A surface that mixes acidic side chains, nonpolar patches and exposed backbone poses a problem of placement: a binder must meet each with suitable chemistry, and any polar group it buries needs a partner to replace water. Here that surface, formed largely by strands, belonged to a 4'-phosphopantetheinyl transferase domain-containing protein from Enterococcus. All structures and outcomes were computed, and none was measured.

The target sequence was: MMDEAIIILKEQVGITTQETDWGFESVTAEREELDPTIIKVTNTDLPKLVLTHLYLYVEQESGKDFVVYFITDTTSSCEYTRGILVEGKLHWYSYGESHD

The starting antibody Fv was: VH: EVQLQESGPSLVKPSQTLSLTCSVTGDSNRRYLGSWIRKFPGNKLEYMGYIRITGKTYYHPSLKSRISITRDTSKNQYYLQLNSVTTEDTATYYCARDDFDYWGQGTSVTVSS VL: DIVLTQSPATLSVTPGDSVSLSCRASQSVEYFLHWYQQKSHESPRLLIKYIGTLASGIPSRFSGSGSGTDFTLSINSVETEDFGMYFCQQSLTSSLTFGGGTKLEIK

HC and LC mark the antibody's heavy and light chains, each numbered sequentially. Every variant was compared with its parent, the best design up to that point.

The first variant combined HC R31N and HC Y32I in CDR-H1. The arginine had rested against target G23, while the tyrosine had no consistent contact. The pair ranked worse and could not be placed reliably on the target, leaving the responsibility of each mutation unresolved.

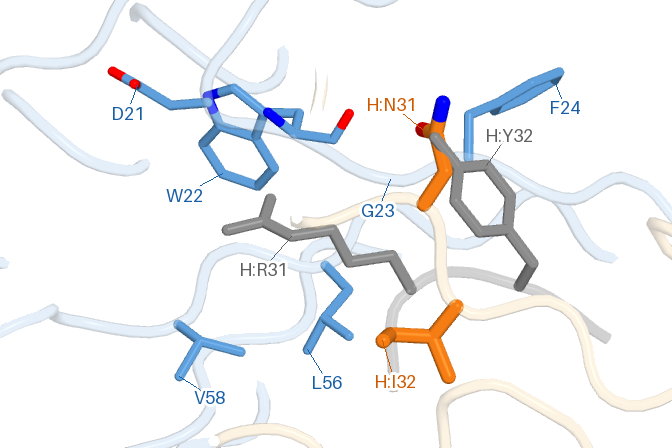
HC R31N and HC Y32I near target W22, G23 and F24, with old side chains gray, new ones orange and target residues blue. The close-ups each come from a single predicted structure, whose polar contacts are dashed; the text counts only contacts that most of the models share.

HC I53D in CDR-H2 came with LC L92Y in CDR-L3. The isoleucine had nestled against target E25, L54 and L56, the leucine against target L49, and their backbones had hydrogen-bonded to target E25 and T28, respectively. Predicted affinity fell sharply, and no dependable binding geometry emerged. A carboxylate among leucines and beside a glutamate was plausibly costly, although the tyrosine may also have contributed.

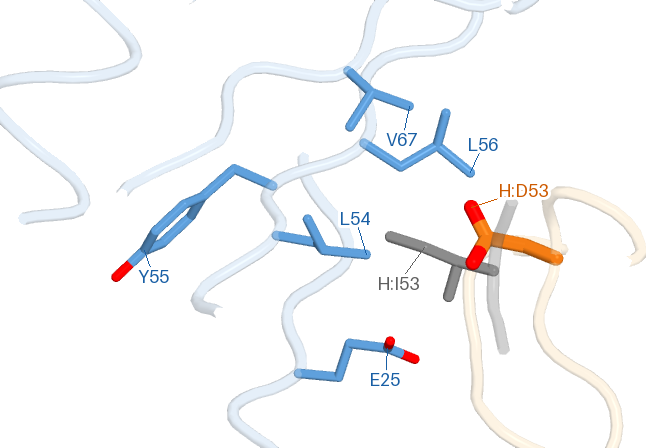
HC I53D, overlaid on the parent's pose, with target E25, L54 and L56.

LC F32Y added a hydroxyl to a CDR-L1 ring that lay against target T28, L51 and T74. The ranking was essentially unchanged. The tyrosine hydrogen-bonded to the target T74 backbone but lost L51, while LC Y31 gave up its own bond to that backbone. These and other small shifts apparently canceled, and phenylalanine stayed.

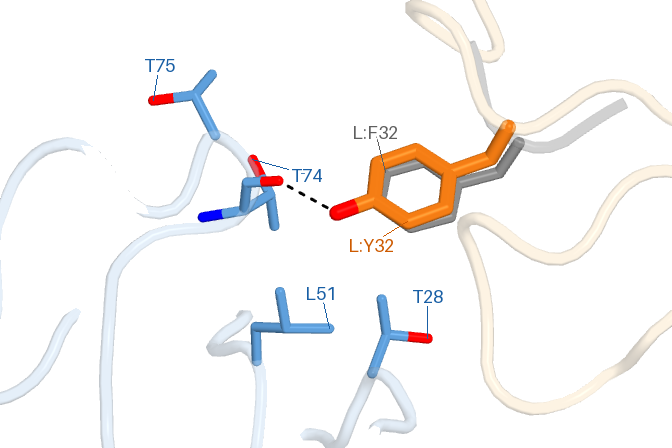
LC F32Y with target T28, L51 and T74.

HC R52S shortened a well-connected CDR-H2 residue, which had formed a salt bridge with target E25, hydrogen-bonded to T52 and touched V27 and L54. The variant outperformed the starting design in silico and became the parent. Serine made a hydrogen bond to target E25, and HC R31 gained one to the target W22 backbone. Elsewhere, HC R30 lost its salt bridge to target D65 and LC S94 its bond to target E33. The contacts alone did not explain the gain; perhaps the smaller residue let the heavy chain settle more comfortably.

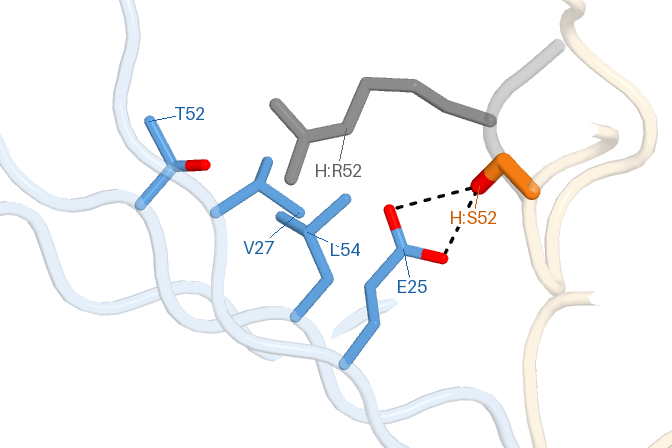
HC R52S with target E25, V27, T52 and L54.

HC R31L replaced an arginine that now hydrogen-bonded to the backbone of target T20 and W22, leaned on T20 and G23, and paired its main chain with that of F24. The modelled interface deteriorated. Leucine retained only the contact with target G23, suggesting that this position needed a long hydrogen-bond donor to reach the exposed backbone.

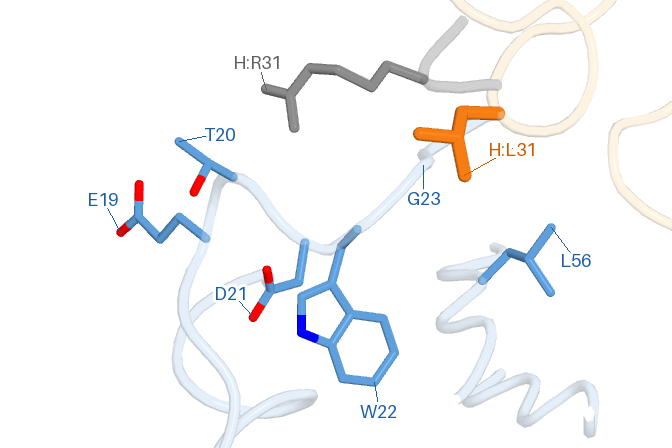
HC R31L with target T20, W22 and G23.

HC R30Q and LC S91R were introduced together. The CDR-H1 arginine had touched target V58, and the CDR-L3 serine had hydrogen-bonded through its backbone to target T28. This variant ranked level with the parent, which was retained. Glutamine only grazed target G23 and V58, and the new arginine scarcely reached T28, so the original contacts seemed dispensable, unless opposing effects had canceled.

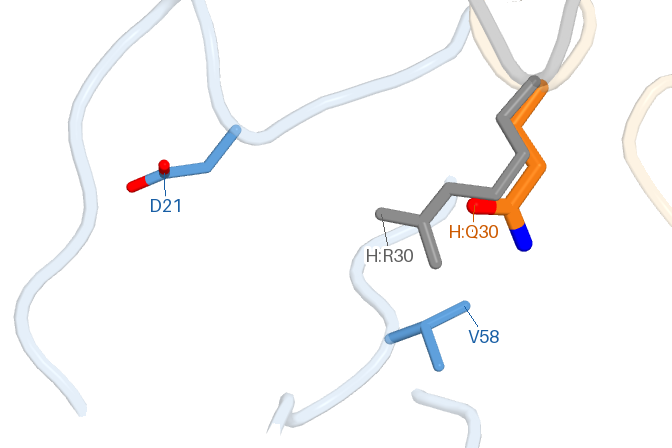
HC R30Q with target D21 and V58.

LC S91Q changed the same serine, with its backbone bond to target T28, on its own. Predicted affinity held steady, and the mutation was not kept. Glutamine made only marginal contact with target T28, another sign that this bond contributed little.

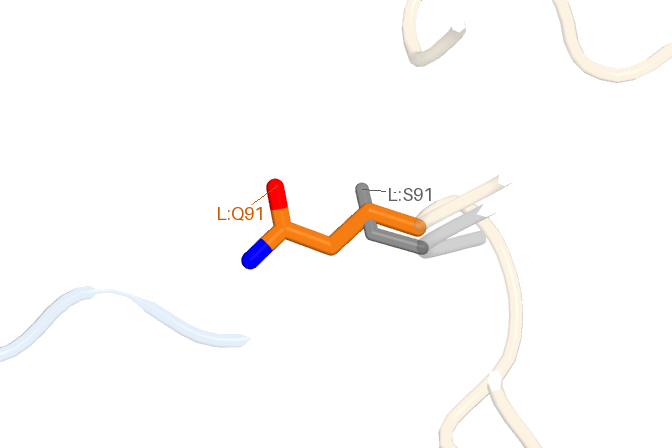
LC S91Q, with no target residue close enough to be drawn.

HC I53V removed one carbon from a side chain then in contact with target F24, E25, L54 and L56. The variant ranked lower. Valine preserved the backbone bond to target E25 and still touched E25 and L56, but no longer reached F24 or L54. Isoleucine's extra length probably served to fill this nonpolar patch.

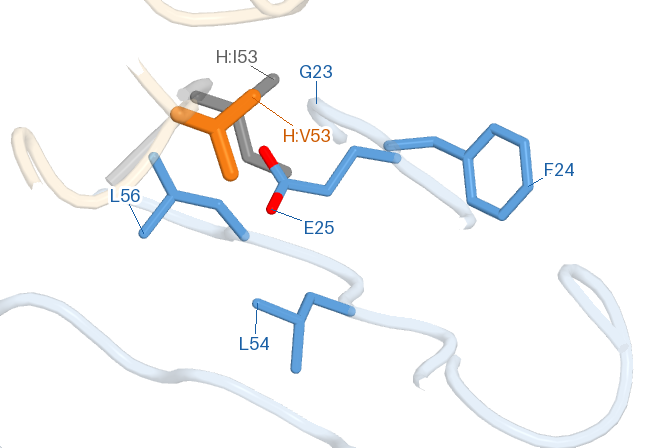
HC I53V with target F24, E25, L54 and L56.

LC T93R altered a CDR-L3 threonine that had merely brushed target T28. Predicted affinity rose, and this variant became the parent. The arginine formed a salt bridge with target E30, apparently putting an underused position to work without displacing other contacts.

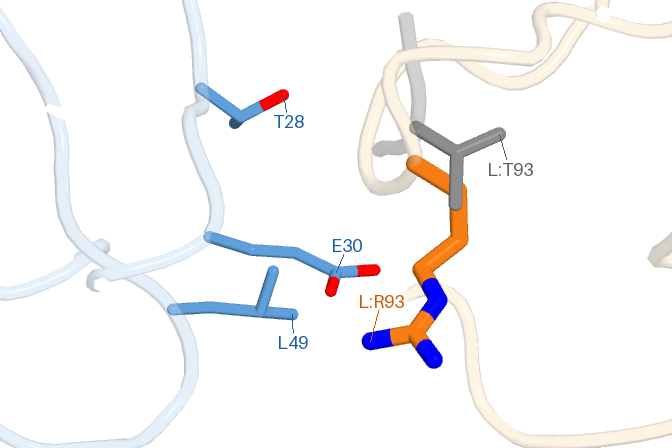
LC T93R with target T28, E30 and L49.

HC R31N was then paired with LC E30H in CDR-L1. The arginine had engaged the target backbone at T20, W22 and F24, and the glutamate had hydrogen-bonded to target T74. The combination underperformed badly in silico and yielded no trustworthy pose. Asparagine may have been too short to reproduce arginine's bonds, but its effect could not be separated from the histidine's.

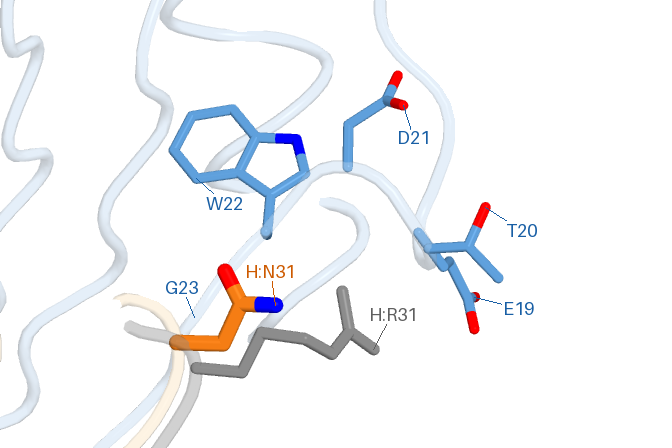
HC R31N, superimposed on the parent's pose, with target T20, W22 and G23.

LC R93Y exchanged the arginine bridging to target E30 for an aromatic residue. The ranking hardly moved, and arginine remained. Tyrosine lay against target L49 instead, suggesting that a large side chain here could profit from either the acidic or the nonpolar neighbor.

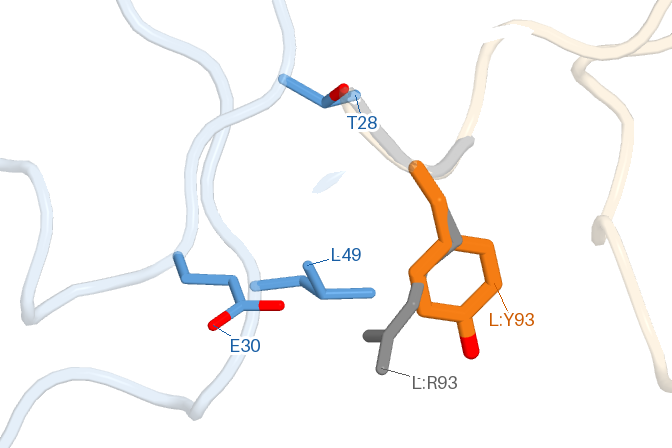
LC R93Y with target T28, E30 and L49.

LC E30D and LC S91H replaced the glutamate bonded to target T74 and the serine whose backbone bonded to target T28. Together they ranked worse. Aspartate kept the bond to target T74, whereas histidine made little contact with T28. Since other replacements had lost the T28 bond without penalty, the bulky ring or the shorter acid's geometry seemed likelier causes, though neither was isolated.

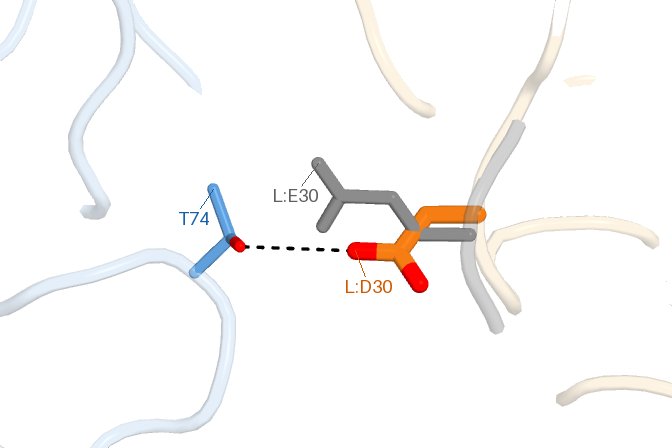
LC E30D with target T74.

HC Y32A and LC S94K changed two lightly engaged residues: the tyrosine had skimmed target F24, and the CDR-L3 serine target T28 and E33. The modelled interface improved, and both mutations were carried forward. Alanine remained peripheral, while lysine lay along target V27 and formed a salt bridge with E33. Its hydrocarbon stem and charged tip offered the more evident explanation, but removing the tyrosine might also have helped.

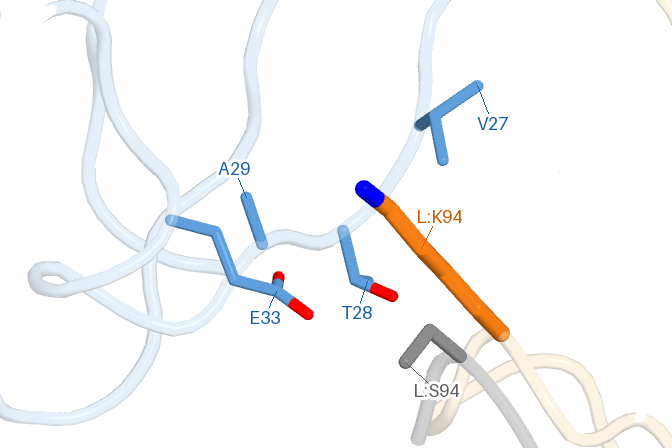
LC S94K with target V27, T28 and E33.

HC R31Y was combined with HC Y50K in CDR-H2. The arginine had bonded to the target backbone at T20 and F24 and touched D21 and G23; the tyrosine had covered target V27. This variant ranked far lower. The new tyrosine met target W22, G23, L56 and V58 and bonded to the V58 backbone, but lysine hardly engaged E25 or V27, and HC L33 lost contact with target E25. The fresh contacts apparently could not replace the original backbone bonds, the aromatic cover, or both.

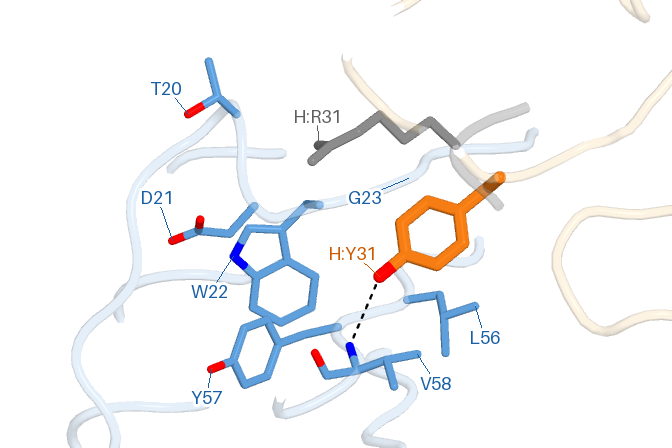
HC R31Y with target T20, W22, G23, L56 and V58.

LC L96Y enlarged a CDR-L3 residue that had no persistent contact with the target. Predicted affinity was about the same, so leucine was retained. The ring only just reached target V27, and LC Y31 lost its packing against target T74, leaving no evident net benefit.

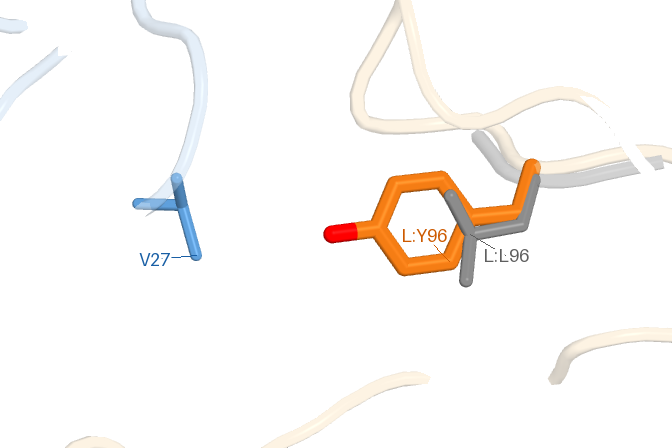
LC L96Y with target V27.

The best design carried HC Y32A, HC R52S, LC T93R and LC S94K. It ranked far better than the start, with a confidently predicted interface.

Its sequence was: VH: EVQLQESGPSLVKPSQTLSLTCSVTGDSNRRALGSWIRKFPGNKLEYMGYISITGKTYYHPSLKSRISITRDTSKNQYYLQLNSVTTEDTATYYCARDDFDYWGQGTSVTVSS VL: DIVLTQSPATLSVTPGDSVSLSCRASQSVEYFLHWYQQKSHESPRLLIKYIGTLASGIPSRFSGSGSGTDFTLSINSVETEDFGMYFCQQSLRKSLTFGGGTKLEIK

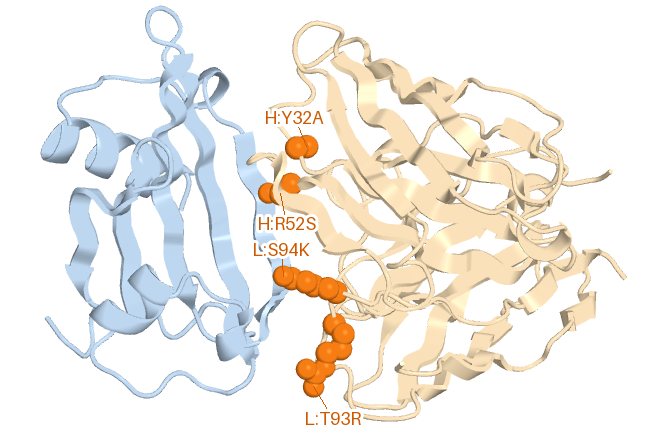
The final complex, with the target pale blue, the binder pale orange and side chains differing from the start as orange spheres.

For this target, the predictions favored arginine at HC 31 to engage the exposed backbone from target T20 to F24, isoleucine at HC 53 to reach target F24, L54 and L56, and a small serine rather than arginine at HC 52 beside target E25. In CDR-L3 they favored long side chains: arginine or tyrosine at LC 93, meeting target E30 or L49, and probably lysine at LC 94, spanning target V27 and E33.

Supporting contacts came from HC Y50 on target V27, LC L92 on target T28 and L49, and LC E30, Y31 and F32 around target T74, although most of these were never varied alone. The predictions argued against giving up HC R31 or shortening HC I53 and, less directly, against placing an acid at HC 53 or lysine at HC 50. Extra bulk at LC 91 or LC 96 brought no predicted gain.